Q: How does a small protein grip a surface where acidic side chains, which favor water, lie among greasy ones? That is the problem at this site on a putative HAD-hydrolase from unclassified Candidatus Bathyarchaeota.

The target sequence is: MIKAIFFDLGDTLIKEEAFLAEEKVETVLYVHEVLESLMGKYKLAVICDTDASGEEVDALMKEAGIRQYFDTVVVSSEVGVAKPHERIFWVALRQLNLQPQEVIMVGNRISKDILGGNKIGMKTVLFRWNDRYPEEATDEMEEPDYTITSLKEILPIIAELV

The starting 94-residue minibinder is: SKAEEAEKILNELLELIKSGKIKEMSLEDFKKLFSEALKLAKEDPDIDVVREFRRQVAEHFEGRRILIFIGPNGDGDMTEKDIEILYRVINKKL

In silico complex, binder last:
């Protein structure tokens, strides 16, 4: 049974280009609504590839008004490995006392989020709301279980898997 | 080595950034040089020279927030759009 949703940060929850080009902290469409719906029902984590510290990522998430929804935030700079390496996902799984089969991984990168999630047996959702990362699956381990273009679409997916 | 070749390109770019002369370089020339460095760095992954470049850029501008999303993977995998964003951020900070 699904007990948790893991999210990528960049271009999954927070718009990267707005932040980088304009220093504008803006969430992707429907992020607040979706996280509000999931909070208290599921454990929520962020799995973020970044050279920044966890404290810096926390501060950004607080500025975006979304930190309060998450039970944990895991950053590659502190773990020492990045997605798709299994260890970064296992840090979050162990912190939350979860098995991979209990988790949906949501992200926008096939080569990182989908591949990493599939390799350890999580359900995977490719969130493609823009064309920034136009990757295509090259083998079975890169195939997402679901593809969505609006974040609200994860709600019926979760209901189907419960 | 390929990592040493990539490092030479990146150090040249760092010098232009620190002196402010990077503003004289076109987006197209920046994309060419940086893309070549990325390609070389991928062929010899012993030292993450691209990660070190990003760290030094952030240190120079005292703006670690750019590290959150610019080249967010430890593997140095950046798209052409990421390279364009980096160019614009560098020039905006100068």
């Amino acid at each position: 049974m699904i007990k948790a949703i893991f999210f990528d940060l960049g271009d999954t929850l927070i718009k990267e280009e707005a932040f980088l080009a304009e220093e504008k902290v803006e969430t992707v469409l429907y992020v607040h609504e979706v996280l509000e719906s999931l909070m208290g029902k599921y454990k929520l984590a962020v799995i973020c590839d970044t050279d920044a510290s966890g404290e810096e990522v926390d501060a950004l998430m607080k500025e975006a008004g979304i930190r309060q929804y998450f039970d944990t935030v895991v950053v590659s700079s502190e773990v020492g490995v990045a997605k798709p390496h299994e260890r970064i996902f296992w840090v979050a799984l162990r912190q939350l006392n979860l098995q991979p089969q209990e988790v949906i991984m949501v992200g926008n990168r096939i080569s990182k989020d989908i591949l990493g999630g599939n390799k350890i047996g999580m359900k995977t959702v490719l969130f493609r709301w823009n064309d920034r990362y136009p990757e295509e699956a090259t083998d079975e381990m890169e195939e997402p279980d679901y593809t969505i273009t609006s974040l609200k679409e994860i709600l019926p997916i979760i209901a189907e898997l419960v | 080595s390929k990592a040493e070749e990539a490092e030479k390109i990146l150090n040249e770019l760092l010098e232009l950034i620190k002196s402010g002369k990077i503003k004289e370089m076109s987006l197209e020339d920046f994309k060419k040089l940086f893309s070549e460095a990325l390609k070389l760095a991928k062929e010899d992954p012993d030292i993450d020279v691209v990660r070190e470049f990003r760290r030094q850029v952030a240190e120079h501008f005292e703006g670690r927030r750019i590290l959150i999303f610019i080249g967010p993977n430890g593997d140095g995998d950046m798209t052409e759009k990421d390279i364009e964003i980096l160019y614009r951020v560098i020039n905006k900070k100068l």

A: It has to cover nonpolar surface without stranding charges. Every structure and binding outcome here comes from computation rather than experiment. Each trial changes the parent, the best design so far. Replaced residues are the binder's, and the partners they touch are the target's.

Q: What happens to binding with tyrosine in place of Gly63, a loop residue with no steady contact?

A: Predicted binding increases greatly, and this becomes the parent. Tyr63 hydrogen-bonds to the target's Leu20 backbone and lies against Glu23, while the binder's Leu67 gains backbone bonds to Asp51 and Ala52. The ring probably adds contact surface while its hydroxyl secures a polar partner.

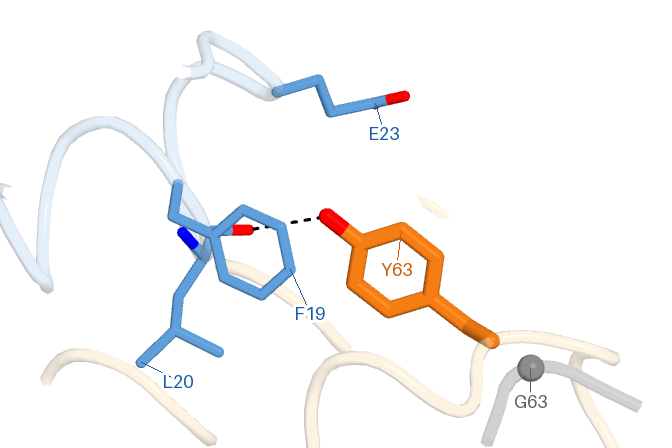
Tyrosine in place of Gly63 near target Phe19, Leu20 and Glu23, with old side chains gray, new ones orange and target residues blue. Only one of the repeated predictions is pictured each time, with dashes for its possible hydrogen bonds; the text counts only contacts that most of the models share.

Q: Predict the outcome of arginine in place of Leu67 and aspartate in place of Asn73. Leu67, in helix 4, bonds through its backbone to Thr50, Asp51 and Ala52; Asn73, in a loop, touches Asp51 and Ala82.

A: Complex formation is predicted to be disfavored. Arg67 loses Ala52, and Asp73 pairs with Lys112 but sits near the like-charged Asp49. Either change could be responsible.

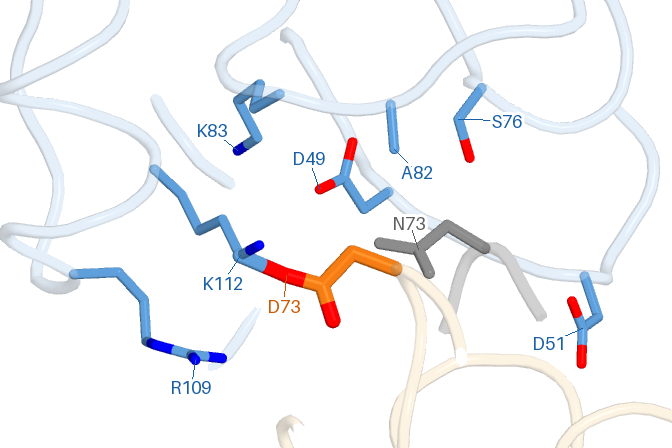
Aspartate in place of Asn73, with target Asp49, Asp51 and Lys112.

Q: Does arginine in place of Leu67 affect binding alongside leucine in place of Pro72, a loop residue resting on Asp49 and Thr50?

A: It seems to: modelled binding weakens. Arg67 keeps only Asp51, and Leu72 just grazes Asp49. Proline may help shape this loop, though its role isn't isolated.

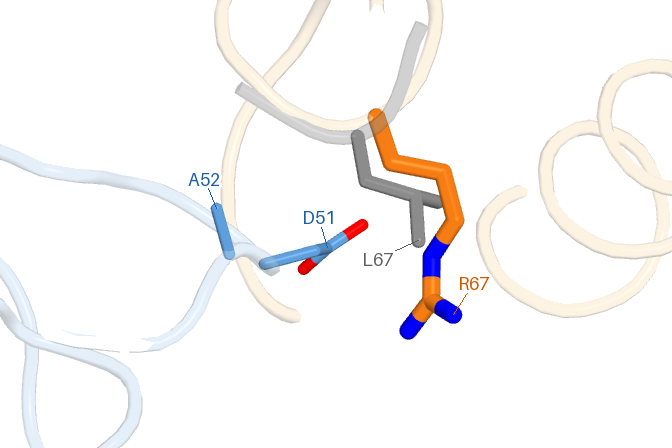
Arginine in place of Leu67, with target Asp51 and Ala52.

Q: What is the impact of phenylalanine in place of Tyr63 and leucine in place of Val89? Tyr63 bonds to the Leu20 backbone, and Val89, in helix 5, leans on that same residue.

A: Predicted binding strength decreases. Phe63 still meets Glu23 but has no hydroxyl to bond with, and Leu89 hardly reaches Leu20. Both losses may count.

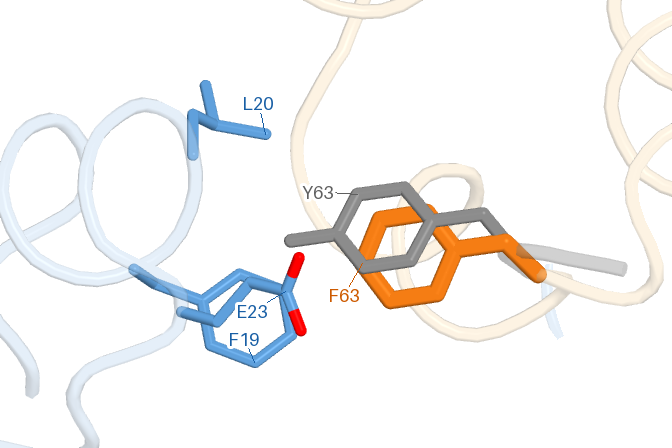
Phenylalanine in place of Tyr63, with target Phe19, Leu20 and Glu23.

Q: Would isoleucine in place of Phe61, with aspartate in place of Asn73, be preferred over the parent? Phe61, in helix 3, has no steady contact; Asn73 touches Asp51 and Ala82.

A: Yes, it is predicted to bind better, and both changes carry forward. Ile61 also stays off the target, while Asp73 bonds to Ser76 but nears the negative Asp51. The binder's Arg65 regains a salt bridge to Glu63, yet several backbone bonds go, including Tyr63's to Leu20. The contacts don't clearly explain the gain.

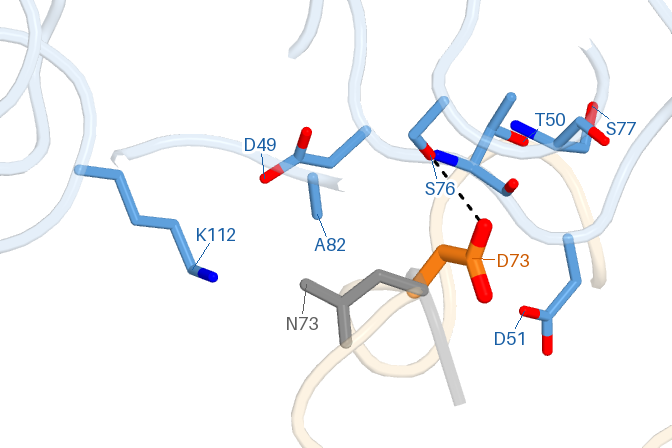
Aspartate in place of Asn73, with target Asp51, Ser76 and Lys112.

Q: What happens with isoleucine in place of Arg54 and arginine in place of Leu67? Arg54, in helix 3, forms a salt bridge with Asp51, and Leu67 now holds just Thr50.

A: Predicted binding increases, making this the parent. Ile54 has no steady contact, but Arg67 keeps Thr50, rests on Asp51 and bonds to its backbone. The binder's Asp73 also pairs with Lys112. Perhaps Arg67 suits this acidic spot once Arg54 is gone, though neither change can be credited alone.

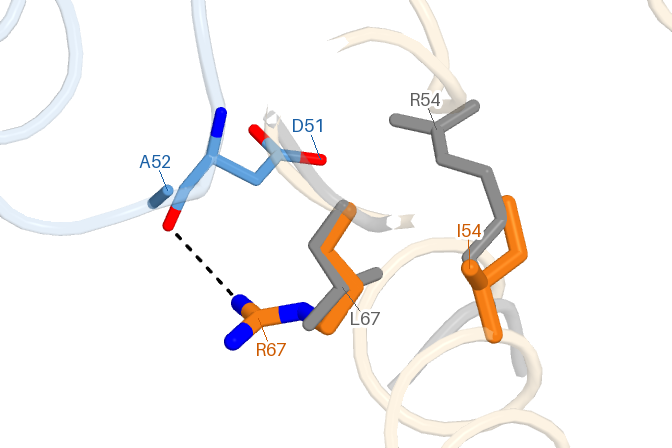
Arginine in place of Leu67 and isoleucine in place of Arg54, with target Asp51 and Ala52.

Q: Predict the outcome of phenylalanine in place of Tyr63 and tyrosine in place of Phe69. Tyr63 now bonds to the Phe19 backbone and touches Leu20 and Glu23. Phe69, in helix 4, nestles among Leu9, Gly10, Ile14, Glu16, Phe19, Leu20 and Leu60.

A: The complex is predicted to be disfavored. Phe63 loses the hydrogen bond, and Tyr69 loses Leu9 and Ile14. A hydroxyl may fit poorly in that largely greasy pocket.

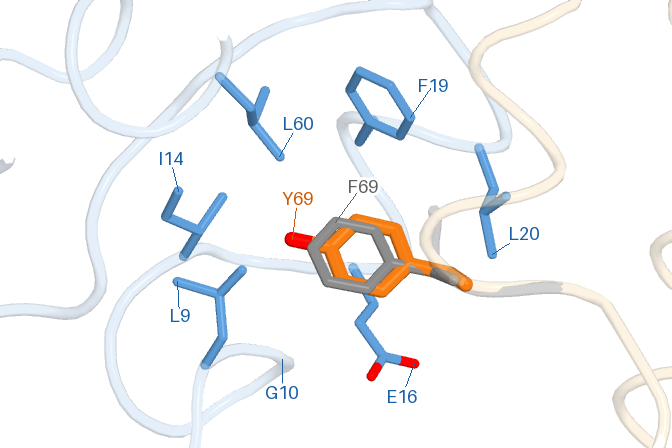
Tyrosine in place of Phe69, with target Leu9, Ile14, Phe19 and Leu60.

Q: Does binding change with arginine in place of Tyr63 and leucine in place of Ile68? Ile68, in helix 4, touches Ala52 and Leu60, and its backbone bonds to Thr50.

A: It seems to: computed binding weakens. Arg63 bonds to the Phe19 and Leu20 backbones and pairs with Glu23, while Leu68 adds Phe19, Glu56 and Val57. However, the ring's packing is gone, as are salt bridges from the binder's Asp75 and Lys93, which may outweigh the additions.

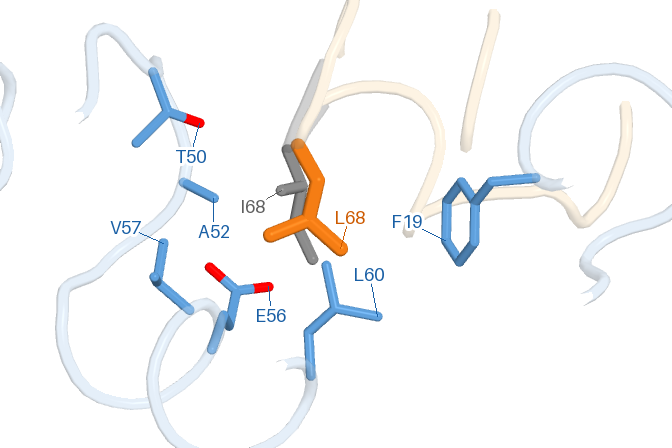
Leucine in place of Ile68, with target Phe19, Ala52, Val57 and Leu60.

Q: What is the impact of phenylalanine in place of Ile68 and arginine in place of Phe69, the neighbors that share Leu60?

A: Predicted strength decreases sharply, and the binder shifts position. Phe68 spreads onto Phe19, Glu56 and Val57, but Arg69 abandons most of the pocket and approaches the positive Arg109 and Arg132. An emptied pocket and charge repulsion are plausible causes.

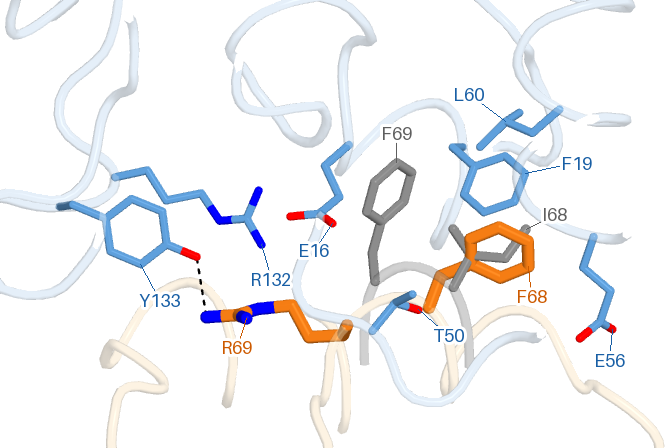
Phenylalanine in place of Ile68 and arginine in place of Phe69, with target Phe19, Leu60 and Arg132.

Q: Would tryptophan in place of Ile70, a loop residue against Leu20, be preferred?

A: No, the parent is predicted to bind better. Trp70 reaches only Leu20, and the binder's Lys92 loses its bond to Ala21. The extra bulk may disturb nearby contacts without finding a new partner.

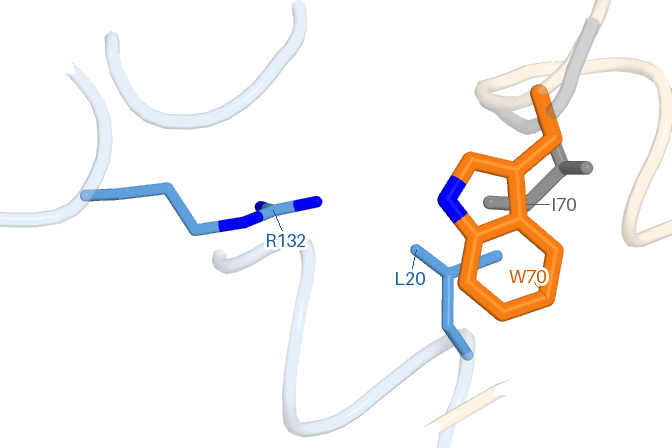
Tryptophan in place of Ile70, with target Leu20 and Arg132.

Q: What happens with glutamate in place of Thr79 and isoleucine in place of Val89? Thr79, in a loop, rests on Tyr133; Val89 now just brushes Leu20 and Ala21.

A: Predicted binding decreases. Ile89 settles on Leu20, and Glu79 pairs with Arg109 but nears Glu135. That repulsion, plus the binder's Asp75 losing Lys112, may cancel the benefit.

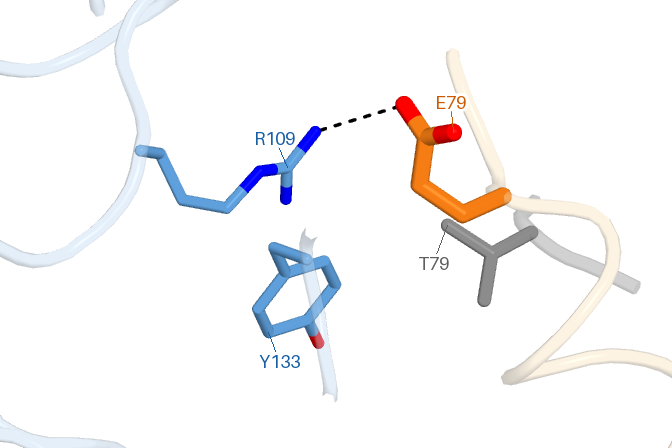
Glutamate in place of Thr79, with target Arg109 and Tyr133.

Q: Predict the outcome of glutamine in place of Arg51, which reaches from helix 3 to form a salt bridge with the target's Asp51.

A: Complex formation is predicted to be disfavored. Gln51 still touches Asp51, but a neutral amide cannot pair charges, which probably explains the drop. The binder's Arg67 also stops resting there.

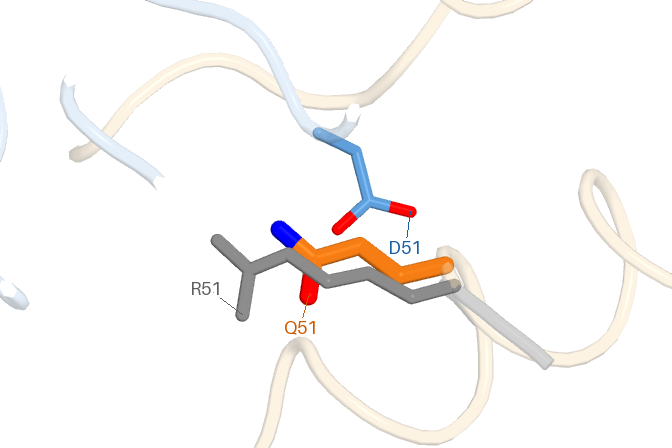
Glutamine in place of Arg51, with target Asp51.

Q: Does proline in place of Ile68, with its backbone bond to Thr50, affect binding?

A: It seems to: predicted binding weakens drastically, and no reliable bound arrangement emerges. Proline lacks an amide hydrogen and restricts the backbone, so it could break that bond or distort the helix.

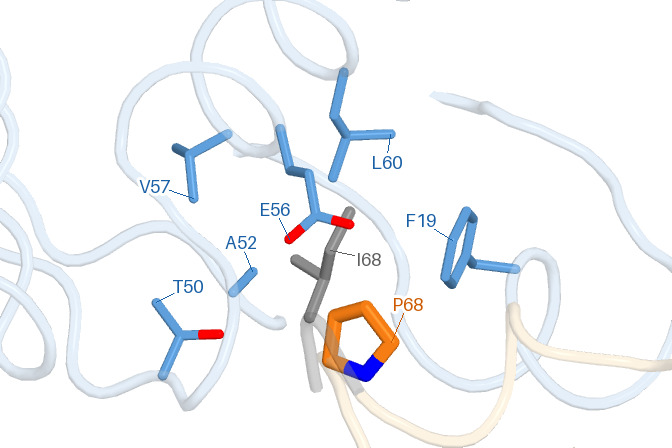
Proline in place of Ile68, with target Thr50, Ala52 and Leu60.

Q: What is the impact of isoleucine in place of Arg51, the partner of Asp51, and glutamate in place of Asp82? Asp82, in helix 5, pairs with Arg132 near the like-charged Glu16.

A: Predicted strength decreases. Ile51 touches Asp51 without a charge, and Glu82 scarcely meets Arg132. The lost salt bridges are the likely cost.

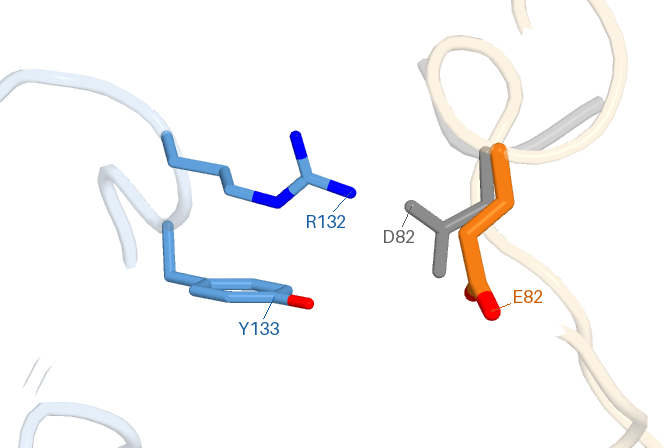
Glutamate in place of Asp82, with target Arg132 and Tyr133.

Q: Would lysine in place of Arg51 and asparagine in place of Tyr63 be preferred? The originals hold Asp51 and the Phe19, Leu20 and Glu23 patch, respectively.

A: No, the parent is predicted to bind far better. Lys51 only skims Asp51, and Asn63 has no steady contact. Both may lack the necessary reach.

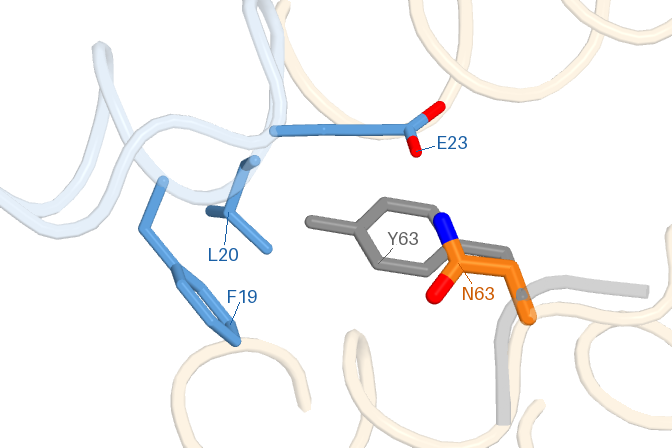
Asparagine in place of Tyr63, with target Phe19, Leu20 and Glu23.

Q: What happens with tryptophan in place of Tyr63, on that same patch?

A: Predicted binding decreases. Trp63 covers the same residues but misses the Phe19 backbone bond, and the binder's Asp73 loses Lys112. An aromatic ring alone appears insufficient.

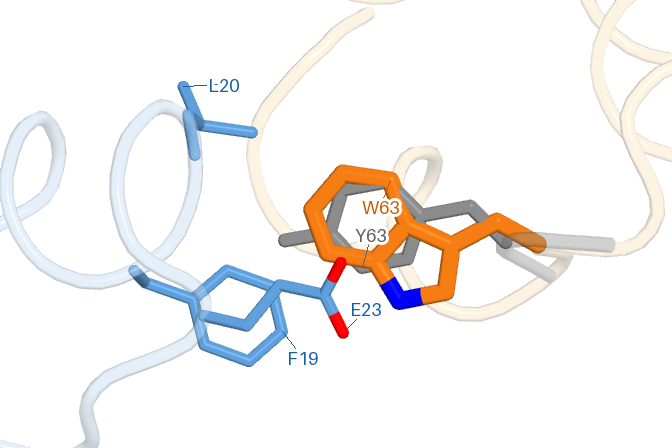
Tryptophan in place of Tyr63, with target Phe19, Leu20 and Glu23.

Q: Predict the outcome of histidine in place of Tyr63 and leucine in place of Lys81, which pairs with Glu17 from helix 5.

A: The complex is predicted to be strongly disfavored. His63 bonds to the Phe19 and Leu20 backbones but no longer packs against Leu20, and Leu81 trades the salt bridge for contact with Arg132. Both losses could contribute.

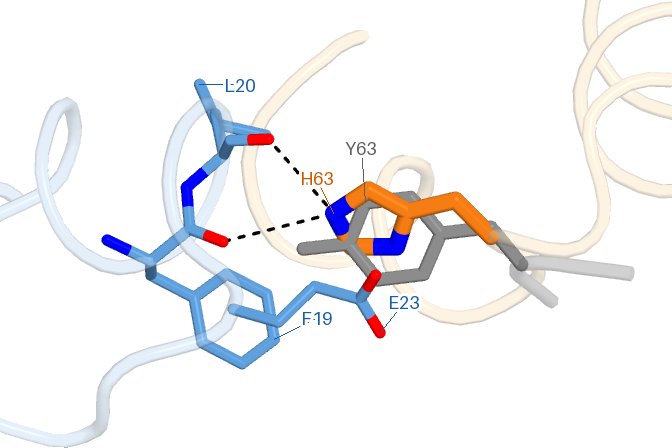
Histidine in place of Tyr63, with target Phe19, Leu20 and Glu23.

Q: Which design is best overall?

A: The parent carrying Ile54, Ile61, Tyr63, Arg67 and Asp73. It is predicted to bind far better than the start, with a confidently modelled interface.

Its sequence is: SKAEEAEKILNELLELIKSGKIKEMSLEDFKKLFSEALKLAKEDPDIDVVREFIRQVAEHIEYRRIRIFIGPDGDGDMTEKDIEILYRVINKKL

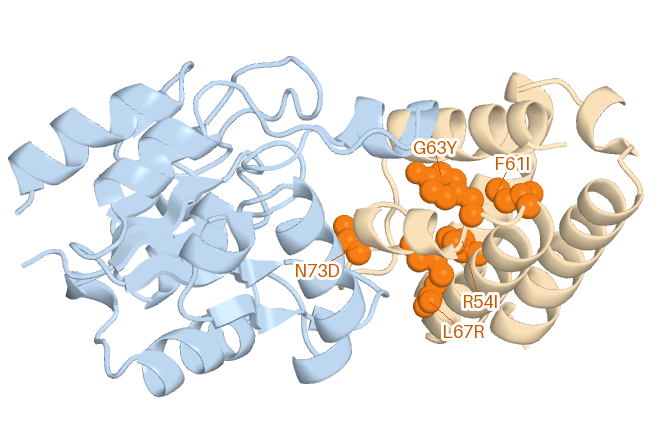
The final complex, with the target pale blue, the binder pale orange and side chains that differ from the start as orange spheres.

Q: What does this target want from a binder?

A: The predictions favor a nonpolar center: binder Phe69 in the pocket lined by Leu9, Ile14, Phe19 and Leu60, with Ile68 and Ile70 alongside and backbone bonds from positions 67 and 68 to Thr50. At binder position 63 they favor tyrosine, probably because it combines packing with a backbone hydrogen bond.

Around that center they favor matched charges: binder Arg51 with Asp51, Lys81 with Glu17, Asp82 with Arg132, and Asp73 and Asp75 with Lys112. Arg67 and Asp73 appear in both improved and weakened designs, so their value may depend on context. The predictions argue against proline at 68, tryptophan at 63 or 70 and a neutral residue at 51, and, less directly, against polar groups at 69.